# Reading a nanobody interface with Galf_2081, variant by variant

The target is the UPF0250 protein Galf_2081 from Betaproteobacteria: MNTTPQMPVIPESESLVEYPSDFPLKIFGLQHPELAQCVLEVVTRHAPDFEAASMEMRASKTAKYISLTCTIRATSRKQLDAVYQDLVDHPLVKMVL

The starting nanobody, numbered sequentially along its chain: QLQLVESGGGLVQAGGSMRLSCAASGTGNIGYWGWHRQAPGKQRELVARIDLMRATYDDSVKGRFTISRDNTKNTVYLQMNSLKVEDTAVYYCAALSIQYEGGWEIYDYWGQGTQVTVSS

All structures and outcomes here are computed predictions, and none has been checked in the lab.

## E105M

Problem: What happens when methionine replaces E105 in the binder's CDR3 loop?

Solution: The variant ranks worse, leaving the start as the running best. E105 hydrogen-bonds to target S60 and T62 and to the backbone of K61 and T62. Methionine gives up these bonds and rests against target K64 and Y65. The binder shifts, its Y32 bonding to the target's V96 backbone and its D108 pairing with target K94, but these gains apparently cannot replace the carboxylate's network.

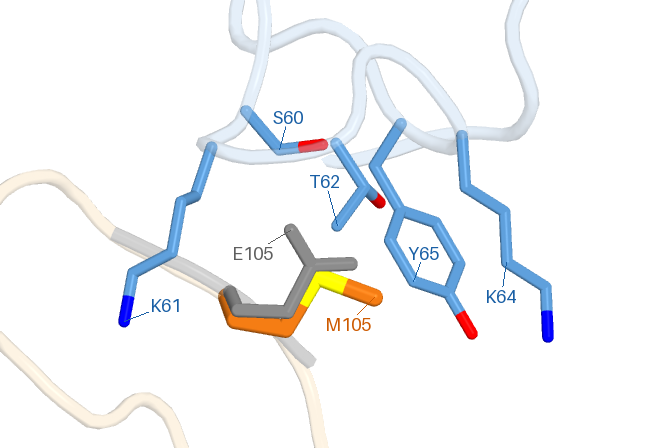
E105M, with the old side chain gray, the new one orange, and target S60, K61, T62, K64 and Y65 blue. Dashes in these pictures mark polar contacts in a single prediction; a bond that most other predictions lack is treated as absent in the text.

## R49S+R54I

Problem: How does the binder respond to exchanging two CDR2 arginines for serine and isoleucine?

Solution: It ranks about the same, and neither mutation is kept. S49 loses a faint contact with target V88. R54 hydrogen-bonds to target Q85 and the D81 backbone, whereas I54 only brushes that region. Those bonds seem dispensable here, though the two mutations could offset each other.

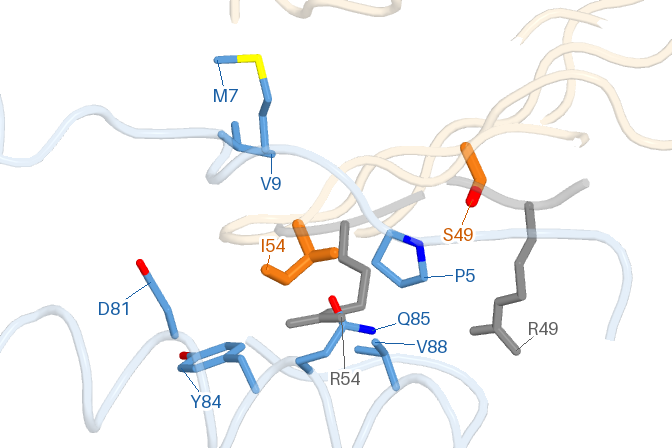
R49S+R54I beside target D81, Y84, Q85 and V88.

## W104F

Problem: What does a smaller aromatic ring do at CDR3 position 104?

Solution: Predicted binding is essentially unchanged, and tryptophan stays. W104 lies against target F28, A59, S60, Y65, I66 and S67. Phenylalanine covers the same residues, adds target R58 and keeps the backbone bond with K61. It cannot donate tryptophan's hydrogen bond to the A59 backbone, which suggests that packing matters more than that bond.

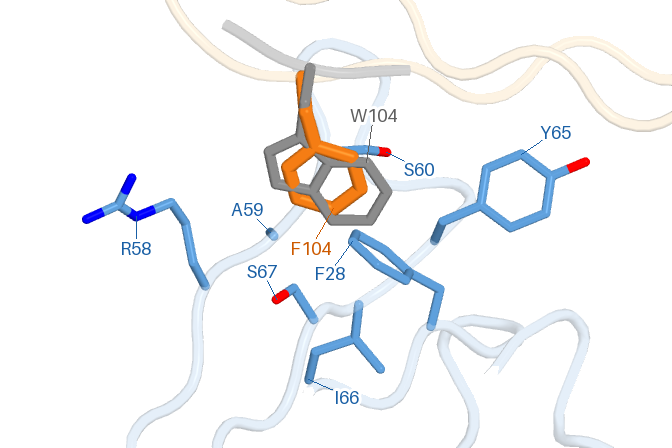
W104F among target F28, R58, A59 and Y65.

## M53L+I106F

Problem: What comes of reshaping a hydrophobic side chain in both CDR2 and CDR3?

Solution: This variant ranks far worse and is dropped. In the running best, M53 touches target Y84, while I106 meets target F28, Y65 and M95. The variant has no reliably modelled binding position. A rigid ring at 106 may crowd the interface, but the blame cannot be assigned to either mutation.

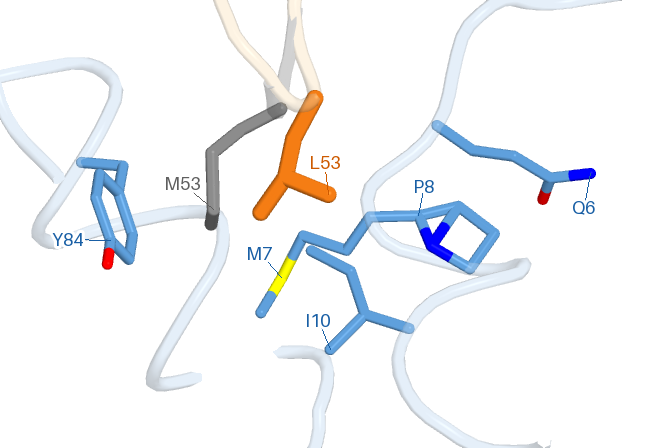
M53L laid onto the earlier design's pose, near target M7, I10 and Y84.

## R49N

Problem: How does asparagine fare at CDR2 position 49?

Solution: The binder is predicted to bind much more weakly, so R49 remains. Arginine only grazes target V88, yet the variant yields no trustworthy complex. The contacts do not explain this, especially as serine is tolerated here alongside R54I.

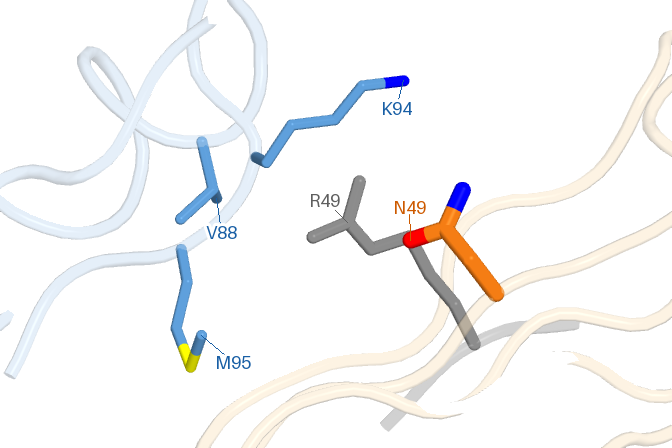
R49N with target V88, K94 and M95.

## W104V

Problem: What if valine takes the place of the binder's W104?

Solution: The ranking is far worse, and the mutation is discarded. Tryptophan spans target F28 and residues from A59 to S67, while the valine variant cannot be placed with confidence. A short, branched side chain probably covers too little of the surface that tryptophan and phenylalanine both reach.

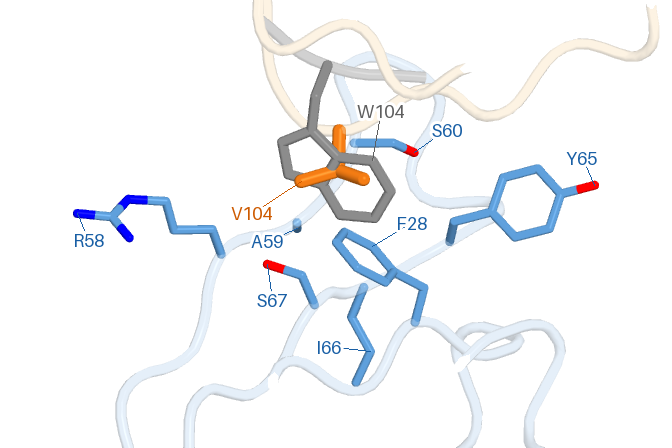
W104V with target F28, A59, Y65 and S67.

## N29I

Problem: What follows from making CDR1 position 29 hydrophobic?

Solution: The variant is predicted to bind more tightly and becomes the running best. N29 has no stable partner, but I29 settles against target L97, a natural match between aliphatic side chains.

The binder also repositions. Its L52 meets target Y84, M53 forms a backbone bond with target Q6, and R54 trades its bond to target D81 for a salt bridge with D89. Binder I106 loses target F28. The gain may reflect both the new packing and this rearrangement.

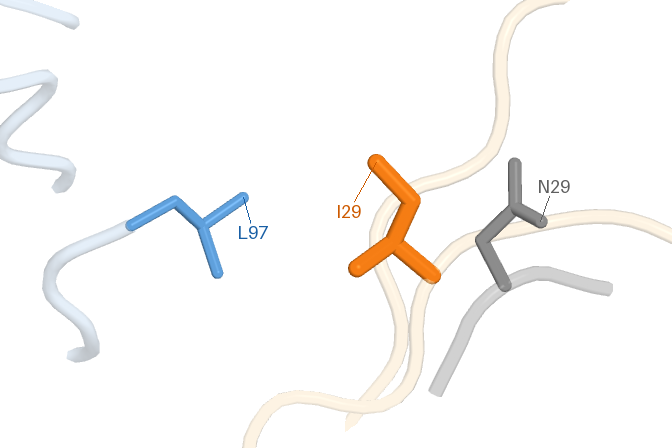
N29I next to target L97.

## W104F with I29 in place

Problem: How does phenylalanine at 104 compare now that the binder carries I29?

Solution: The two designs rank about level, and W104 is retained. Phenylalanine again adds target R58 and forfeits the bond to A59. Elsewhere, binder I98 reaches target L97, while binder M53 loses its backbone bond with target Q6.

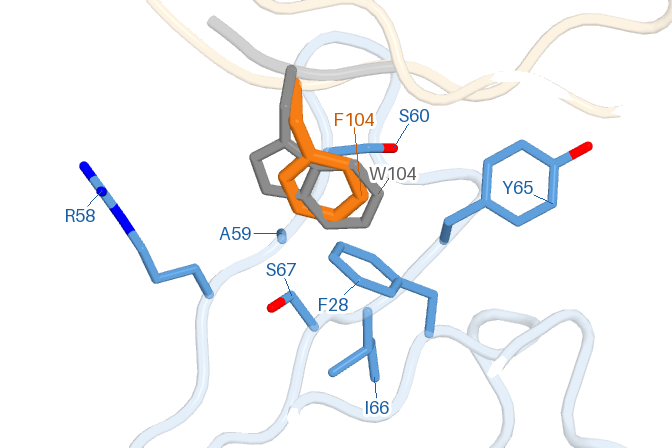
W104F against target F28, R58, A59 and S60.

## R54A+W104F

Problem: What happens when the same phenylalanine is combined with alanine at CDR2 position 54?

Solution: The pair ranks worse and is not carried forward. F104 makes its familiar contacts, but A54 loses the salt bridge with target D89 and merely skims target T3 to Q6. Binder M53 picks up target V9. Since W104F alone is neutral on this background, removing the arginine is the likely cost. The earlier tolerance of R54I comes from a design without that salt bridge.

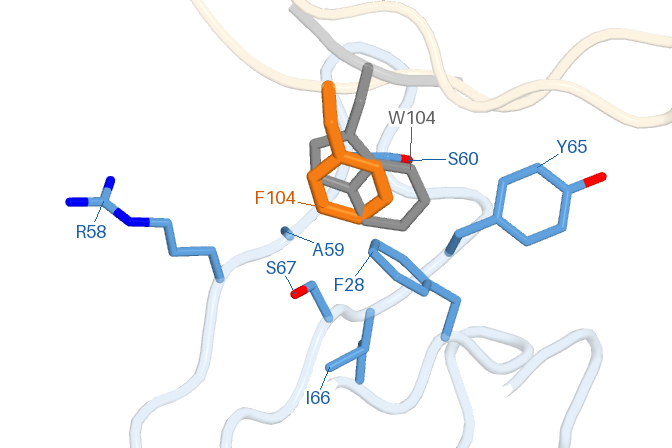
The W104F mutation of this pair, with target F28, R58 and Y65.

## I50G

Problem: What is the effect of removing the side chain at CDR2 position 50?

Solution: The ranking hardly moves, so I50 stays. Glycine loses a marginal contact with target Q6, and the binder shifts. Its Y32 and L52 gain packing with target M95 and L97 respectively, while its M53 loses the bond to Q6. These changes may roughly cancel.

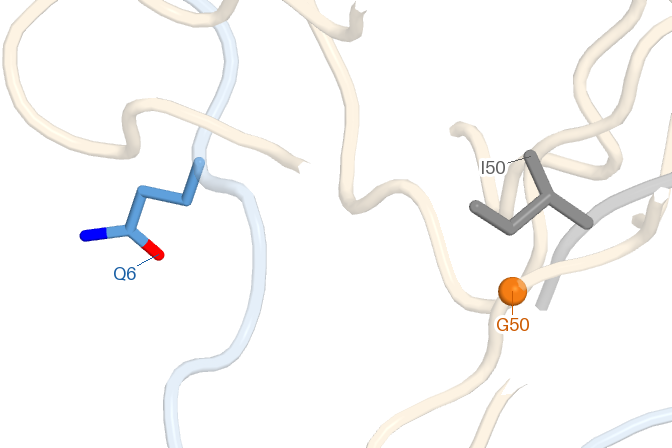
I50G near target Q6.

## W104Y

Problem: How does tyrosine behave at binder position 104?

Solution: It is predicted to bind far more weakly and is set aside. Tryptophan's broad contact gives way to a complex too uncertain to interpret. Tyrosine differs from the tolerated phenylalanine only by a hydroxyl, so that group may lack room or be buried without a hydrogen-bond partner.

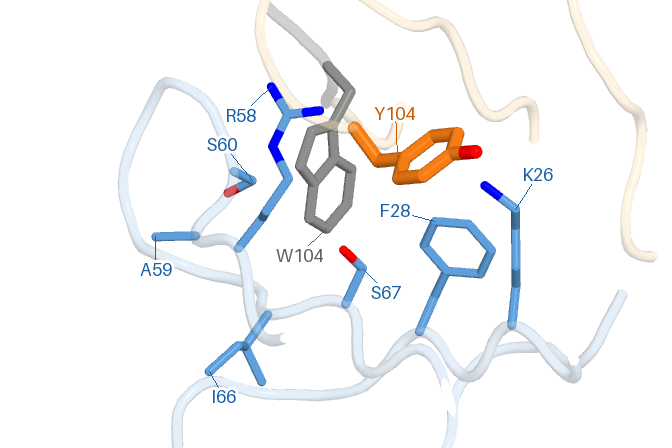
W104Y overlaid on the earlier design's pose, with target K26, F28, R58 and S67.

## Y32I

Problem: What does trading tyrosine for isoleucine do at CDR1 position 32?

Solution: This ranks better, and Y32I joins N29I in the running best. Before the swap, Y32 makes only glancing contact with target K94. I32 instead sits against target M95, whose flexible, nonpolar side chain plausibly suits a compact aliphatic partner. Binder L52 also gains target L97, although binder M53 loses its backbone bond with target Q6.

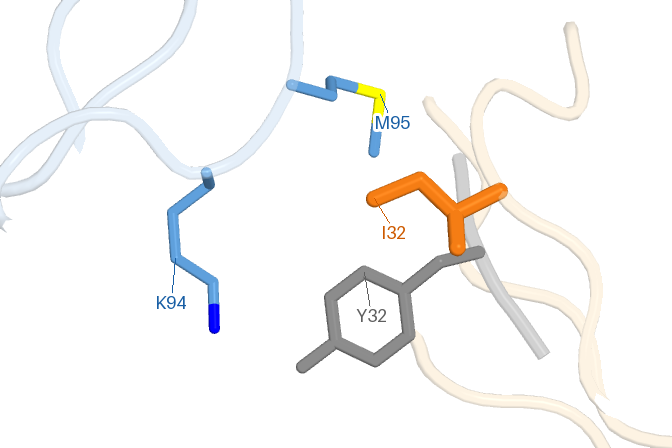
Y32I beside target K94 and M95.

## W104H

Problem: What if binder position 104 holds histidine?

Solution: The variant ranks much worse, and the running best stands. No dependable binding arrangement emerges. Histidine can donate a hydrogen bond, as tryptophan does to target A59, but its ring is probably too small and polar to reproduce the packing around target F28 and Y65.

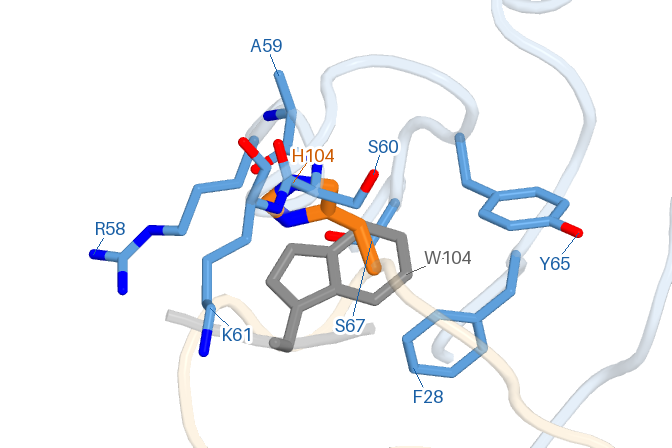
W104H placed on the earlier design's pose, with target F28, A59, K61 and Y65.

## G103A

Problem: What does an added methyl group do at CDR3 position 103?

Solution: Predicted binding stays about the same, and glycine is kept. Alanine turns a light touch on target K61 into real packing, but binder E101 loses its backbone hydrogen bond to that same lysine. It looks like an even trade.

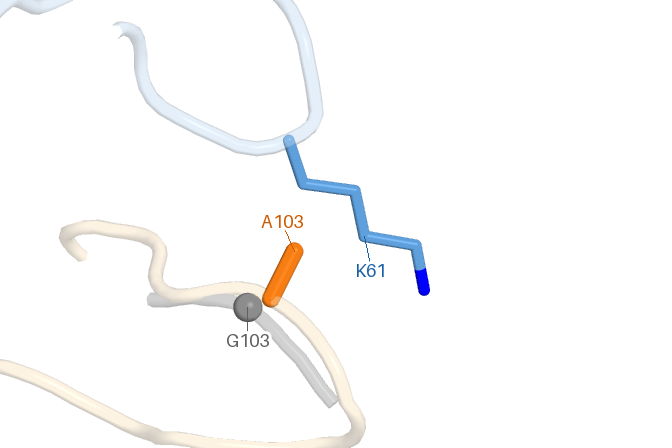
G103A next to target K61.

## M53K+W104S

Problem: How does the binder fare with lysine at 53 and serine at 104?

Solution: It ranks far worse, with no credible bound structure, and both mutations are dropped. In the running best, M53 lies against target D81 and Y84, and lysine brings a charge to that contact. Serine removes the ring that covers target F28 and its neighbours. Other results at 104 make serine a strong suspect, but this variant does not isolate it.

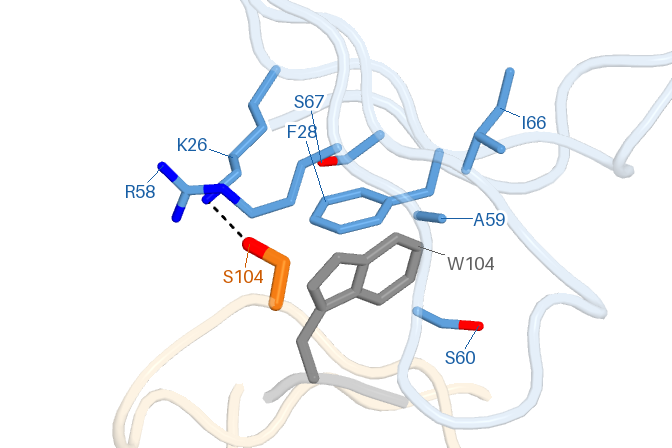
W104S with target F28, R58, A59 and S67.

## I98Y

Problem: What changes with an aromatic side chain at CDR3 position 98?

Solution: The rank is much the same, so the mutation is not adopted. Tyrosine keeps isoleucine's contacts with target F28 and L97 but exchanges M95 for P5. Binder L52, L96 and I106 gain target I10, K94 and F28 respectively, while binder E105 loses its packing with target Y65. Added contacts need not mean tighter predicted binding.

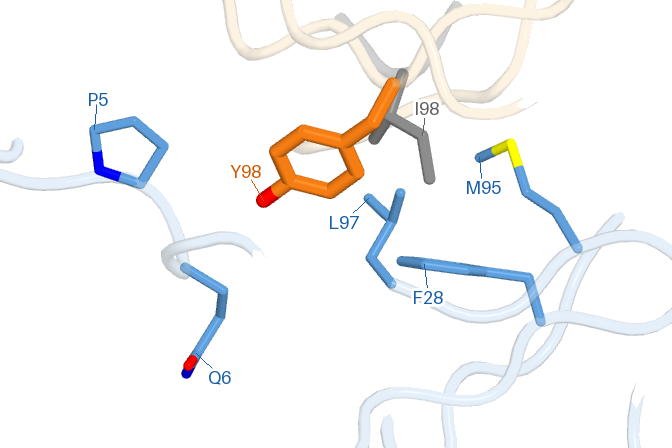
I98Y among target P5, F28, M95 and L97.

## G31I

Problem: What happens when isoleucine replaces glycine at CDR1 position 31?

Solution: The variant is predicted to bind much more weakly, and G31 stays. Glycine lies just within reach of target M95 and L97, but with isoleucine the complex cannot be modelled convincingly. There may be no space for a branched side chain, or the loop may need glycine's backbone freedom.

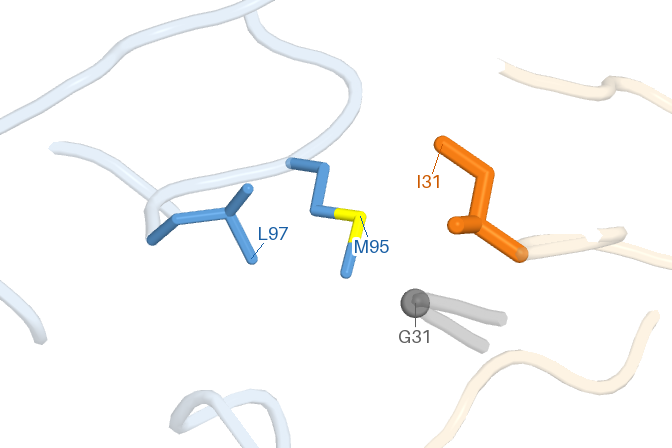
G31I near target M95 and L97.

## I98V+I106L

Problem: What comes of changing two CDR3 isoleucines to valine and leucine?

Solution: Together they rank better and enter the running best. The shorter V98 keeps target F28 and M95 while releasing L97. L106 keeps target Y65, leaves M95 and gains F28 and K94. The pair may fit around F28 more comfortably, though neither mutation is tested alone.

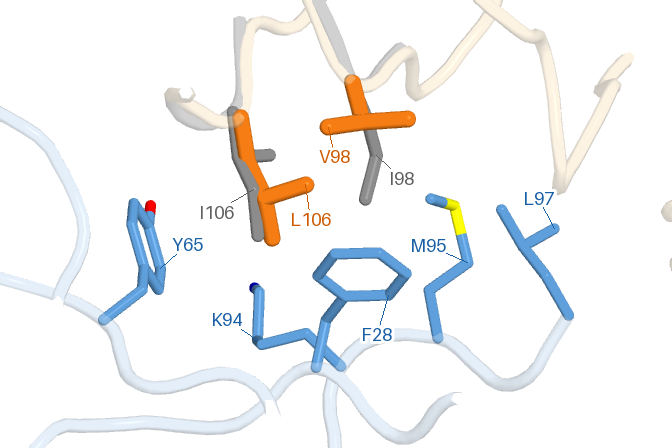
I98V+I106L with target F28, Y65, K94, M95 and L97.

## What the target wants from a binder

The best design overall carries N29I+Y32I+I98V+I106L and ranks far better than the start, with a confidently predicted interface: QLQLVESGGGLVQAGGSMRLSCAASGTGIIGIWGWHRQAPGKQRELVARIDLMRATYDDSVKGRFTISRDNTKNTVYLQMNSLKVEDTAVYYCAALSVQYEGGWELYDYWGQGTQVTVSS

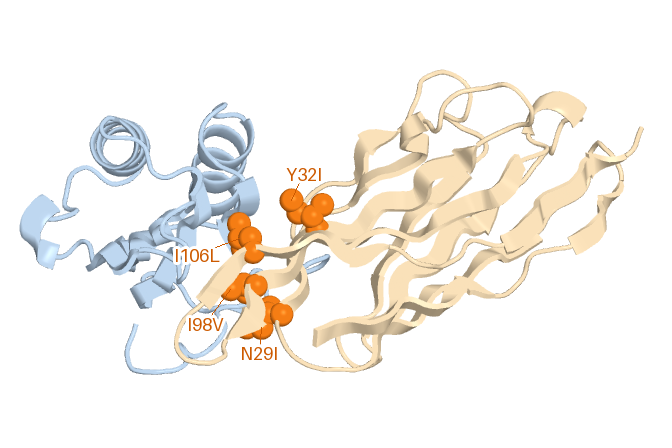
The whole final complex, with the target pale blue, the binder pale orange and side chains that differ from the start as orange spheres.

The predictions favor a large, mostly nonpolar aromatic at binder position 104, against target F28 and the R58 to S67 stretch. Tryptophan and phenylalanine both serve. Next door, they favor glutamate at 105 to hydrogen-bond with the target's S60 to T62 loop.

Across target F28, M95 and L97, the preference is for aliphatic side chains, supplied by binder I29, I32, L96, V98 and L106. In CDR2, hydrophobic L52 and M53 cover target Y84, and R54 appears worth keeping when it can pair with target D89.

The models argue against valine, histidine or tyrosine at binder position 104, methionine at 105, isoleucine at 31 and asparagine at 49, as well as M53L+I106F and M53K+W104S. They favor hydrophobic groups only where the shape fits: within one loop, isoleucine helps at 29 and 32 and is heavily penalized at 31.